The target is a DUF2642 domain-containing protein from an unclassified Geomicrobium. The site is built mostly from strands. It offers a hydrophobic patch (Val24, Val42, Ala43, Val50 and Ile52), a surface of small or polar residues (Gln27, Ser38, Gly39 and Thr40), and an acid-rich stretch from Asp53 to Glu58.

Target sequence: MIRWLLKCFCFRPQTLKGLLYKKVGKQVQVFTPFGVVSGTVVAVRGDYVVQIDADDREVLTNLWKIEMINEI

The binder is an antibody Fv, numbered sequentially along each chain. Its residues are marked VH or VL, and unmarked residues belong to the target. Every structure and binding effect here, however plausible, is computed rather than measured.

Starting design: VH: QVQLVQSGAEVAKPGTSVKLSCKASGYTSDRFLQQWVKQRPGQGLEWIGTIFFDYDVAGYAQKFQGKATLTADKSSKTVYMHLSSLASEDSAVYYCARTDYDEKSTEAYWGQGTSVTVSS VL: DIVMTQSHLSMSTSLGDPVSITCKASQDVGSFLAWYQQKPGQSPRRLIYSTSNRAIGVPDRFTGSGAGTDFTFTISSVQAEDLAVYYCQQKFGLTRTFGGGTKLEIK

Computed backbone of the complex, before any changes:
Amino acid sequence: MIRWLLKCFCFRPQTLKGLLYKKVGKQVQVFTPFGVVSGTVVAVRGDYVVQIDADDREVLTNLWKIEMINEI
Amino acid sequence: QVQLVQSGAEVAKPGTSVKLSCKASGYTSDRFLQQWVKQRPGQGLEWIGTIFFDYDVAGYAQKFQGKATLTADKSSKTVYMHLSSLASEDSAVYYCARTDYDEKSTEAYWGQGTSVTVSS
Amino acid sequence: DIVMTQSHLSMSTSLGDPVSITCKASQDVGSFLAWYQQKPGQSPRRLIYSTSNRAIGVPDRFTGSGAGTDFTFTISSVQAEDLAVYYCQQKFGLTRTFGGGTKLEIK
């Protein structure tokens, strides 16, 4: 469902930010031109999302770099 | 050198509650997650819950929802676990463990454990 | 909750021999898997994180492998000090459940 919604919208940071807020606490793959960040979403801030990866490290991804997300 | 120091042993009556604490001694960041783990005598490790400090996010095992509540004091960087409605099956050693977010090779620090004994 | 199953409660081995301990997840957890050692009377110690990465100070005889639902922890040459209970723990999303543990004994 969420993946479908992202495909239906041109990626705008405000729309994506709203969808990512609903993913706080969920395991999410975030796809960027530079790779995939897999981890638990713990926060959504002004222009970035924060995930905790398998190494328990913070990964900050700018919302406008995100091409797709996938909840797993 | 970082050590996790847990509060002292608790003896409590059934139906009451206890609040356990876990604090790092030495240098520490404010960017960490901390989990709580239960171990009854002769039994395995049971994950209770994890708090992601400074993000106001916590997760709990289904078995411990309503039983355990994790909170944190930002100023002292102390994490607390409140156990409610104590029963004999809550008698156990409770460990806290911490992982800092920003380490290349993350260390997991463990507390010494806190013994909780529920007796009538 | 994701259930982690370690099918062997105990395993016996000889000094110097290899041993492998398995862990199975009830759903795909990717590489979000750690291995812990607990010696008698001690707090647990993390040996492996992210499925296959050794924590600092962990000897290279300890290795981890697997992905998805099936994970293996291996000691290539068992030493006397390896007598302990070994646990897997998944770290998928907000939950971090442990397996039931596998006790390693020396014959």
């Amino acid at each position: 469902m969420i993946r479908w919604l992202l495909k239906c919208f041109c990626f705008r940071p405000q729309t994506l930010k709203g969808l990512l807020y609903k993913k706080v606490g969920k395991q999410v793959q975030v796809f960027t031109p530079f790779g995939v960040v897999s981890g638990t979403v713990v926060a959504v801030r002004g222009d970035y999302v924060v995930q905790i990866d398998a190494d328990d490290r913070e990964v900050l991804t700018n919302l406008w770099k995100i091409e797709m997300i996938n909840e797993i | 050198q970082v050590q996790l120091v847990q509060s002292g042993a608790e003896v409590a009556k059934p139906g009451t509650s206890v609040k356990l604490s876990c604090k790092a001694s030495g240098y520490t960041s404010d960017r960490f997650l901390q989990q709580w783990v239960k171990q009854r005598p002769g039994q395995g490790l049971e994950w209770i819950g994890t708090i992601f400090f400074d993000y106001d996010v916590a997760g709990y095992a289904q078995k411990f929802q309503g039983k355990a509540t994790l909170t944190a004091d930002k100023s002292s960087k102390t994490v607390y676990m409140h156990l409610s409605s104590l029963a004999s099956e809550d008698s156990a050693v409770y460990y806290c463990a911490r992982t800092d977010y920003d380490e290349k090779s993350t260390e997991a620090y463990w507390g010494q454990g806190t013994s909780v004994t529920v007796s009538s | 909750d994701i259930v982690m199953t370690q099918s062997h409660l105990s395993m016996s081995t000889s000094l110097g021999d290899p041993v492998s301990i398995t862990c199975k997840a009830s759903q795909d957890v990717g590489s979000f898997l750690a291995w812990y050692q607990q010696k008698p009377g001690q707090s647990p110690r993390r040996l492996i994180y992210s499925t296959s990465n050794r924590a600092i100070g962990v000897p290279d005889r300890f290795t981890g492998s697997g992905a998805g639902t099936d994970f293996t922890f291996t000691i290539s040459s068992v030493q006397a000090e390896d007598l302990a209970v070994y646990y897997c723990q998944q770290k998928f999303g907000l939950t971090r459940t442990f397996g039931g543990g596998t006790k390693l004994e020396i014959k």

Each design is made from the running best and compared with it, beginning with this one.

## Design 1: VH 101 and VL 53

What does VH Tyr101Arg with VL Asn53Glu do?

Prediction: The design ranks lower. In CDR-H3, VH Tyr101 rests against Ile52 and Glu58 and makes a backbone hydrogen bond to Glu58. Arginine trades all this for a salt bridge to Glu58. In CDR-L2, VL Asn53 only grazes Asp55, and glutamate finds no lasting partner. Lost packing and extra negative charge near an acidic surface could both contribute.

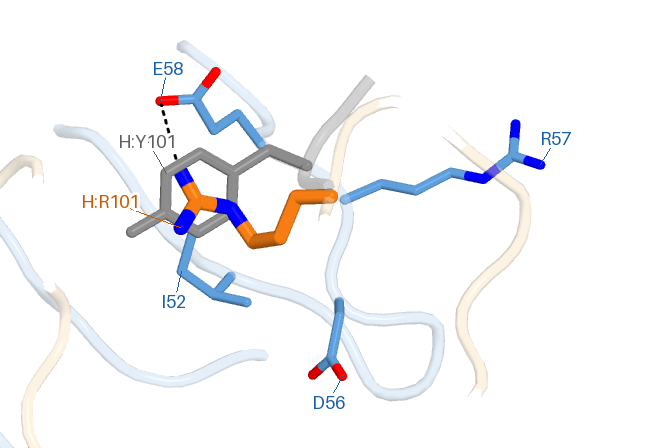
VH Tyr101Arg beside Ile52, Asp56, Arg57 and Glu58, with the old side chain gray, the new one orange and target residues blue. The close-ups each come from a single predicted structure, whose polar contacts are dashed; some don't hold up in repeat predictions, and the text doesn't count them.

## Design 2: VH 101 and VL 53 again

How about VH Tyr101Asp/VL Asn53Thr?

Prediction: The ranking is essentially unchanged. VH Asp101 leaves Ile52 and Glu58 to form a salt bridge with Arg57, a basic residue amid the acids, while VL Thr53 stays clear of the target. The new ion pair may offset the lost packing. The starting design remains the running best.

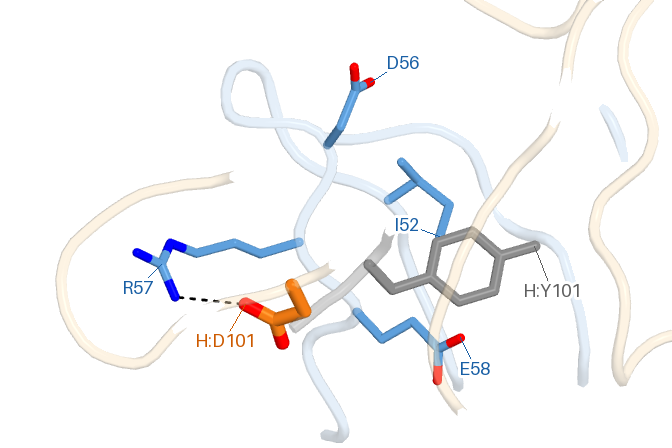
VH Tyr101Asp with Ile52, Asp56, Arg57 and Glu58.

## Design 3: VH 33 and 55

What happens with VH Leu33Ile/Tyr55Arg?

Prediction: This pair ranks far worse. VH Leu33, in CDR-H1, originally touches Asp56. VH Tyr55, in CDR-H2, covers Val42, Ala43 and Val50 and hydrogen-bonds to Glu58. The variant cannot be placed reliably on the target, so there are no new contacts to explain the drop.

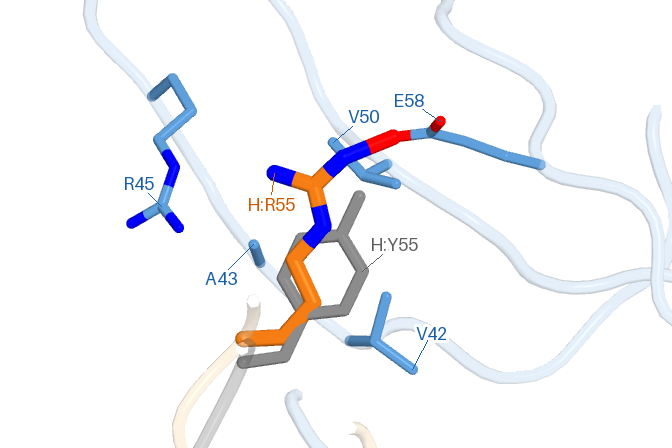
VH Tyr55Arg with Val42, Ala43, Arg45, Val50 and Glu58.

## Design 4: VL 32 and 50

How does VL Phe32Leu/Ser50Leu fare?

Prediction: It underperforms in silico. The ring of VL Phe32, in CDR-L1, spreads across Gln27, Ser38, Gly39, Asp53 and Ala54, whereas leucine reaches only Ala54. In CDR-L2, VL Ser50 hydrogen-bonds to Asp55 and the Ala54 backbone, and leucine can only lean on them. Either loss could matter, as could the broken salt bridge between VL Arg96 and Asp56.

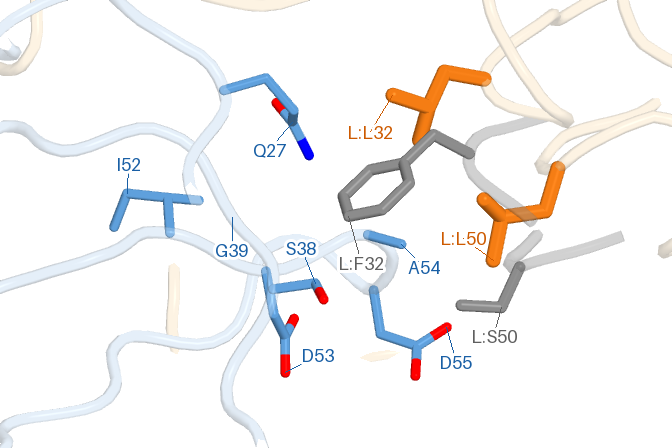
VL Phe32Leu/Ser50Leu with Gln27, Ser38, Gly39 and Ile52 through Asp55.

## Design 5: VH 100 and VL 53

What comes of VH Asp100Gln/VL Asn53Lys?

Prediction: Predicted affinity is higher, and this becomes the running best. VL Lys53 turns a glancing contact with Asp55 into packing and a salt bridge. In CDR-H3, VH Asp100 brushes Asp56, and glutamine removes that like charge without making a persistent contact. Both substitutions plausibly suit an acidic site, though their contributions cannot be separated.

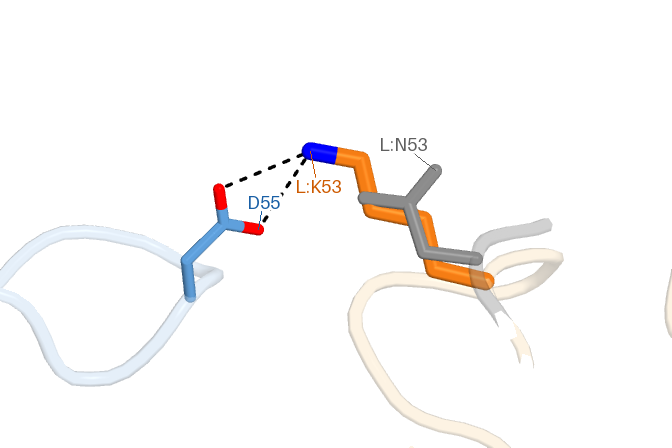
VL Asn53Lys with Asp55.

## Design 6: VH 57 and VL 31

Does VH Val57Leu/VL Ser31Asn change anything?

Prediction: The pair outperforms the running best in silico and replaces it. VH Val57, in CDR-H2, hardly reaches Val24 and Val42, while the longer leucine settles against both. VL 31, in CDR-L1, just skims Ala54 before and after. Fuller hydrophobic contact is the likelier explanation, although neither substitution is tested alone.

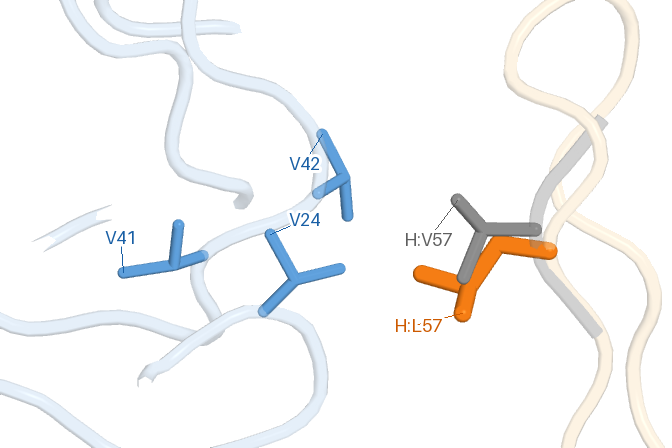
VH Val57Leu with Val24, Val41 and Val42.

## Design 7: VL 32 and 94

Where does VL Phe32Leu/Leu94Phe land?

Prediction: It lands far lower in the ranking. The substitutions remove the broad VL Phe32 ring and add bulk where VL Leu94, in CDR-L3, meets Gly25. No dependable binding arrangement emerges, so the cause is uncertain, though leucine at VL 32 again accompanies a decline.

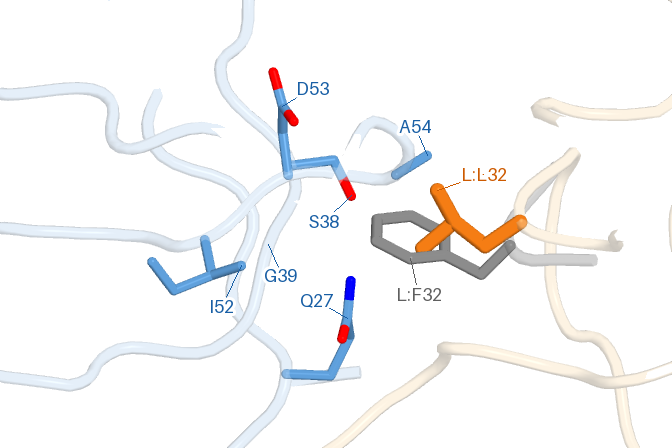
VL Phe32Leu laid onto the earlier design's pose, with Gln27, Ser38, Gly39, Ile52, Asp53 and Ala54.

## Design 8: VH 57 and VL 32

What is the effect of VH Leu57Asn/VL Phe32Arg?

Prediction: Predicted affinity is lower. VH Asn57 gives up packing with Val24 and Val42 for a hydrogen bond to the Val42 backbone. VL Arg32 retains Gln27 and Ala54 and bonds to the Ser38 backbone, but loses Gly39 and Asp53. Nearby backbone bonds from VL Ser50 and VL Lys91 also go. The new polar contacts apparently fail to repay these losses.

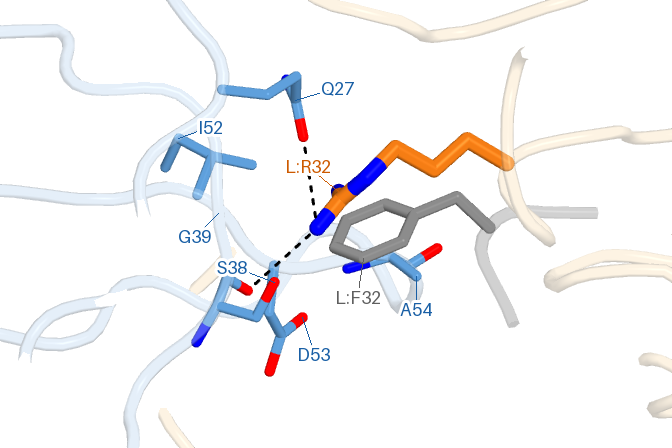
VL Phe32Arg with Gln27, Ser38, Gly39, Ile52, Asp53 and Ala54.

## Design 9: VH 31 and VL 93

How does VH Arg31His/VL Gly93Thr compare?

Prediction: It ranks worse. VH Arg31, in CDR-H1, forms a salt bridge with Glu58, which the shorter, mostly neutral histidine scarcely reaches. VH Asp54 also ends up near that acid. In CDR-L3, the backbone of VL Gly93 hydrogen-bonds to Gln27 and Thr40. Threonine loses these bonds, perhaps because a side chain prevents so close an approach.

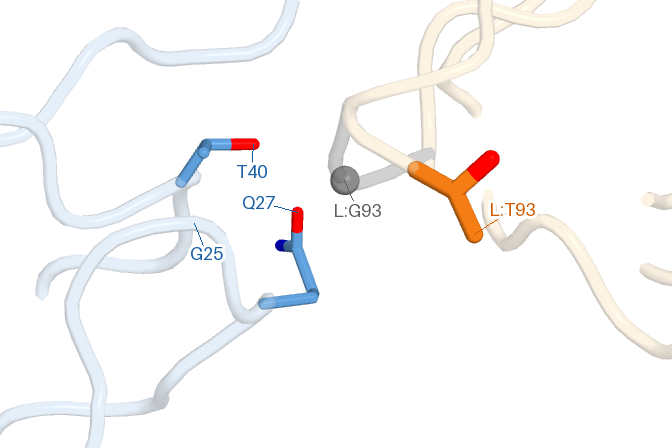
VL Gly93Thr with Gly25, Gln27 and Thr40.

## Design 10: VH 33 and 55 again

What follows from VH Leu33Val/Tyr55Leu?

Prediction: The ranking falls steeply. VH Val33 still touches Asp56, but VH Leu55 keeps only Val42, losing Ala43, Val50 and the hydrogen bond to Glu58. VH Leu57 also leaves Val24, and VH Tyr101 leaves Ile52. The hydrophobic patch seems to be coming uncovered, although the smaller VH 33 may share responsibility.

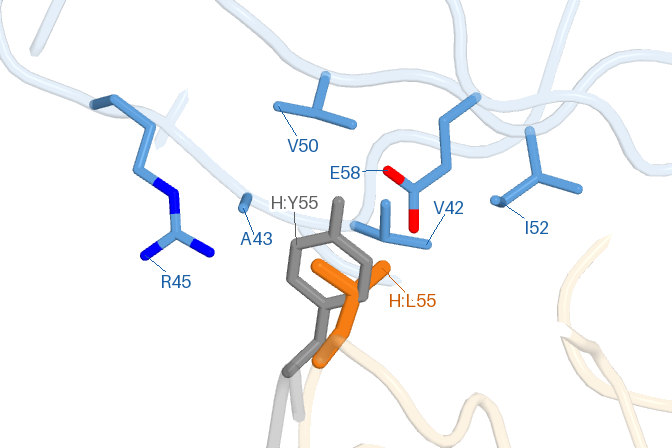
VH Tyr55Leu with Val42, Ala43, Arg45, Val50, Ile52 and Glu58.

## Design 11: VH 55 and VL 93

And VH Tyr55Leu with VL Gly93Ile?

Prediction: This combination underperforms in silico. VH Leu55 now touches Val50 and bonds to Arg45 through its backbone, but loses Val42, Ala43 and Glu58. VH Leu57 slips off both its valines. VL Ile93 forfeits glycine's bonds to Gln27 and Thr40, and a new backbone bond from VL Phe92 to Thr40 seems insufficient compensation.

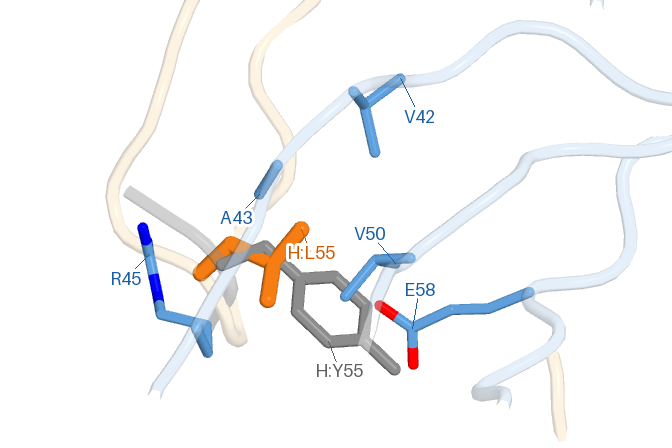
VH Tyr55Leu, with the old binder laid onto the new pose, beside Val42, Ala43, Arg45, Val50 and Glu58.

## Design 12: VH 101 and VL 53 once more

What does VH Tyr101Phe/VL Lys53Asn bring?

Prediction: Predicted affinity holds roughly level, and the running best stays. VH Phe101 keeps Ile52 and Glu58 and adds Asp56, suggesting that the tyrosine hydroxyl is dispensable. VL Asn53 loses the salt bridge to Asp55. Either the effects cancel or that bridge contributes little.

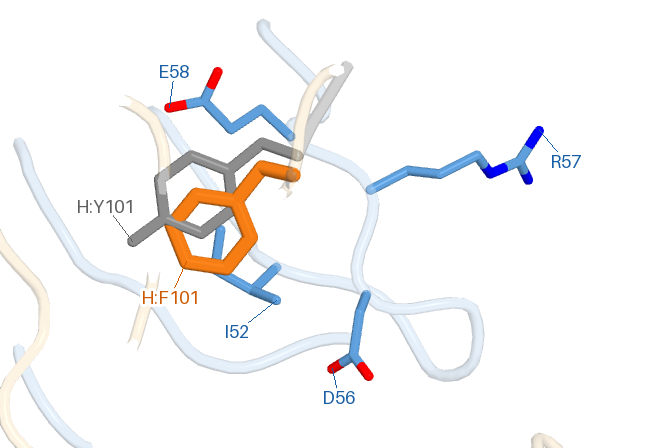
VH Tyr101Phe with Ile52, Asp56, Arg57 and Glu58.

## Design 13: VH 55 and 100

How does the interface take VH Tyr55Lys/Gln100His?

Prediction: The design ranks about the same and is not kept. VH Lys55 loses Val50 but lies along Val42 and Ala43 and forms a salt bridge with Glu58. Its hydrocarbon stem and charged tip appear to imitate tyrosine's ring and hydroxyl. VH 100 goes from grazing Asp56 to having no regular partner.

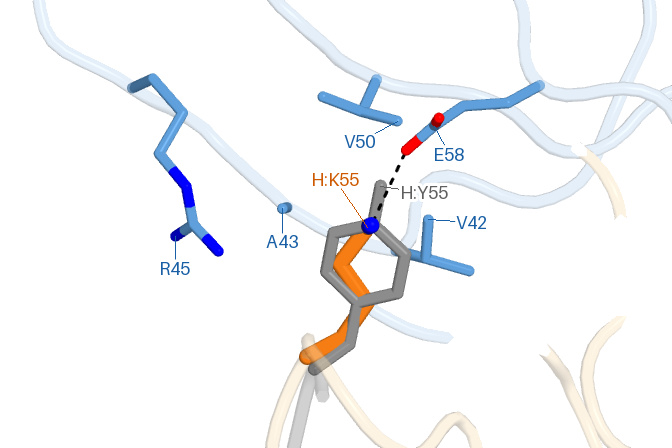
VH Tyr55Lys with Val42, Ala43, Arg45, Val50 and Glu58.

## Design 14: VH 55 and 57

What about VH Tyr55His/Leu57Ile?

Prediction: There is little change in rank, so the running best stands. VH His55 covers Val42, Ala43 and Val50 and hydrogen-bonds to Glu58 and Arg45. VH Ile57 meets Val24 and Val42 as leucine does. Both substitutions largely preserve the existing chemistry, which probably explains the tie.

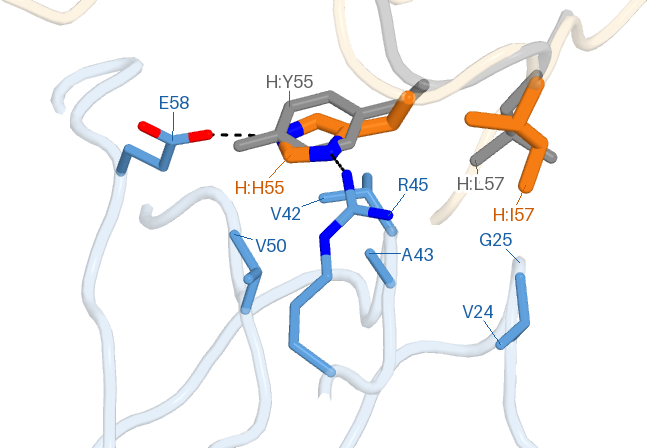
VH Tyr55His/Leu57Ile with Val24, Gly25, Val42, Ala43, Arg45, Val50 and Glu58.

## Design 15: VH 55 and VL 92

What results from VH Tyr55Phe/VL Phe92Tyr?

Prediction: Predicted affinity is lower. VH Phe55 retains the hydrophobic contacts but cannot hydrogen-bond to Glu58. In CDR-L3, VL Tyr92 keeps phenylalanine's contacts with Gln27 and Ile72 and adds a bond to the Ile72 backbone. Given the lysine and histidine results, the missing polar link at VH 55 is a reasonable suspect. However, VL Lys91 also loses its bond to Ala54, and VL Arg96 its bridge to Asp56.

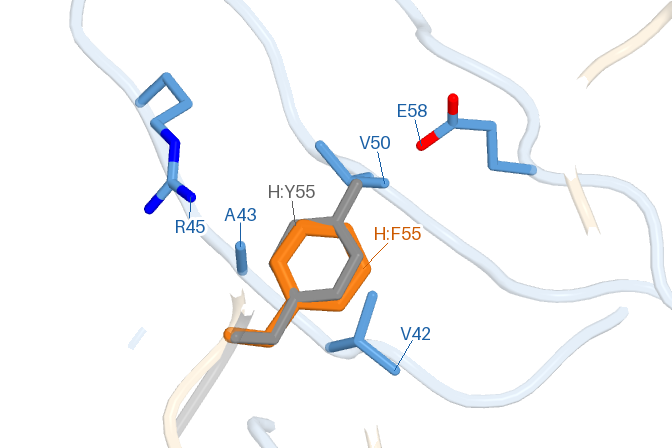
VH Tyr55Phe with Val42, Ala43, Arg45, Val50 and Glu58.

## Design 16: VH 101 and VL 92

How does VH Tyr101Leu/VL Phe92Met perform?

Prediction: It ranks higher and becomes the running best. VH Leu101 fits against Ile52, Glu58 and now Asp56, and VH Arg31 adds packing with Glu58. VL Met92 keeps Gln27 but releases Ile72, while the VL Arg96 bridge to Asp56 disappears. Leucine may fit more snugly, but phenylalanine reaches the same residues in design 12, so contacts alone do not explain the gain.

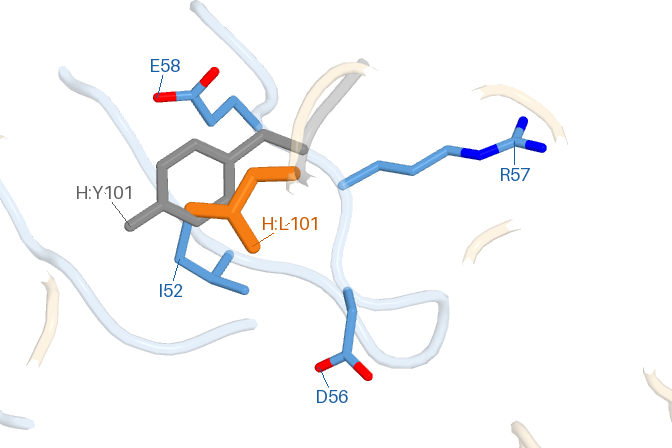
VH Tyr101Leu with Ile52, Asp56, Arg57 and Glu58.

## Design 17: VL 32 and 93

What happens with VL Phe32Gly/Gly93Ser?

Prediction: Predicted affinity is much lower. Without the ring, VL 32 keeps only a faint contact with Ala54. VL Ser93, though small, loses the backbone bonds to Gln27 and Thr40. VL Arg96 regains Asp56, but framework residues VL Arg46 and VL Tyr49 lose Asp56 and Asp55, respectively. The light chain's hold appears to loosen broadly.

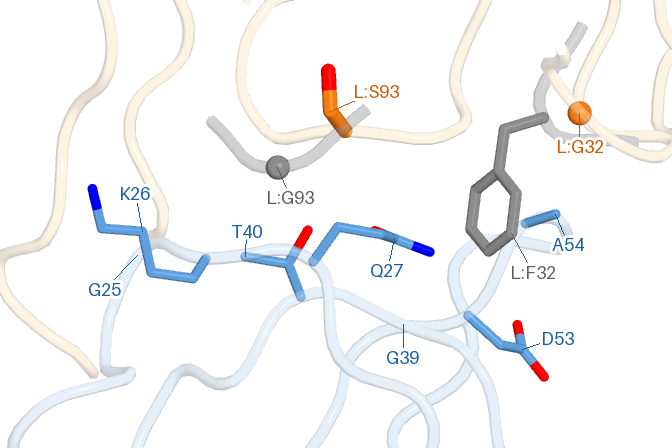
VL Phe32Gly/Gly93Ser with Gly25, Lys26, Gln27, Gly39, Thr40, Asp53 and Ala54.

## Design 18: VH 31 and VL 32

How does VH Arg31Gly/VL Phe32Ser turn out?

Prediction: It ranks far below the running best. VH Gly31 has no side chain to pair with Glu58, and VL Ser32 merely brushes Gln27 and Ala54. VH Leu101 also comes away from Ile52, Asp56 and Glu58. Shrinking a large contact residue on each chain probably leaves too little support.

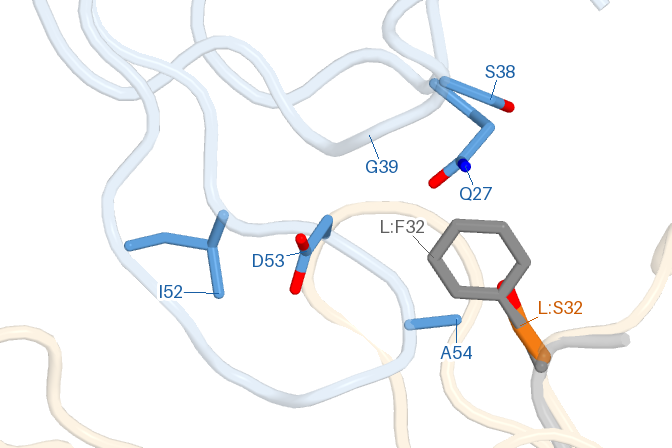
VL Phe32Ser with Gln27, Ser38, Gly39, Ile52, Asp53 and Ala54.

## The overall best

Design 16 is the overall best, ranking far above the start with a confidently predicted interface. It carries VH Val57Leu/Asp100Gln/Tyr101Leu and VL Ser31Asn/Asn53Lys/Phe92Met.

Final design: VH: QVQLVQSGAEVAKPGTSVKLSCKASGYTSDRFLQQWVKQRPGQGLEWIGTIFFDYDLAGYAQKFQGKATLTADKSSKTVYMHLSSLASEDSAVYYCARTQLDEKSTEAYWGQGTSVTVSS VL: DIVMTQSHLSMSTSLGDPVSITCKASQDVGNFLAWYQQKPGQSPRRLIYSTSKRAIGVPDRFTGSGAGTDFTFTISSVQAEDLAVYYCQQKMGLTRTFGGGTKLEIK

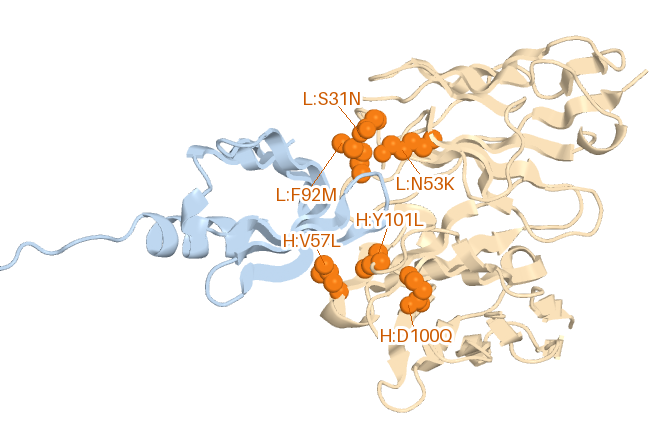
The whole final complex, with the target pale blue, the binder pale orange and side chains that differ from the start as orange spheres.

## What this target wants

Because the substitutions come in pairs, preferences at single positions are inferences. Over the hydrophobic patch, the predictions favor leucine or isoleucine at VH 57 and leucine at VH 101, alongside the untested VH Phe52. At VH 55 they favor a side chain that both covers the patch and makes a polar link to Glu58. Tyrosine, histidine and lysine all do so.

Around the acidic stretch, they favor positive charges and hydrogen-bond donors: VH Arg31 at Glu58, VL Ser50 and perhaps VL Lys53 at Asp55, and a neutral VH 100. The untested VL Arg46 and VL Lys91 pair with Asp56. Near Gln27, they favor the broad ring of VL Phe32 and a glycine at VL 93, whose backbone bonds to Gln27 and Thr40.

The predictions argue against replacing VL Phe32, adding a side chain at VL 93, shortening VH Arg31 or making VH 55 purely nonpolar. VH Leu33 also deserves caution, since both designs that change it rank far lower, though each changes VH 55 too.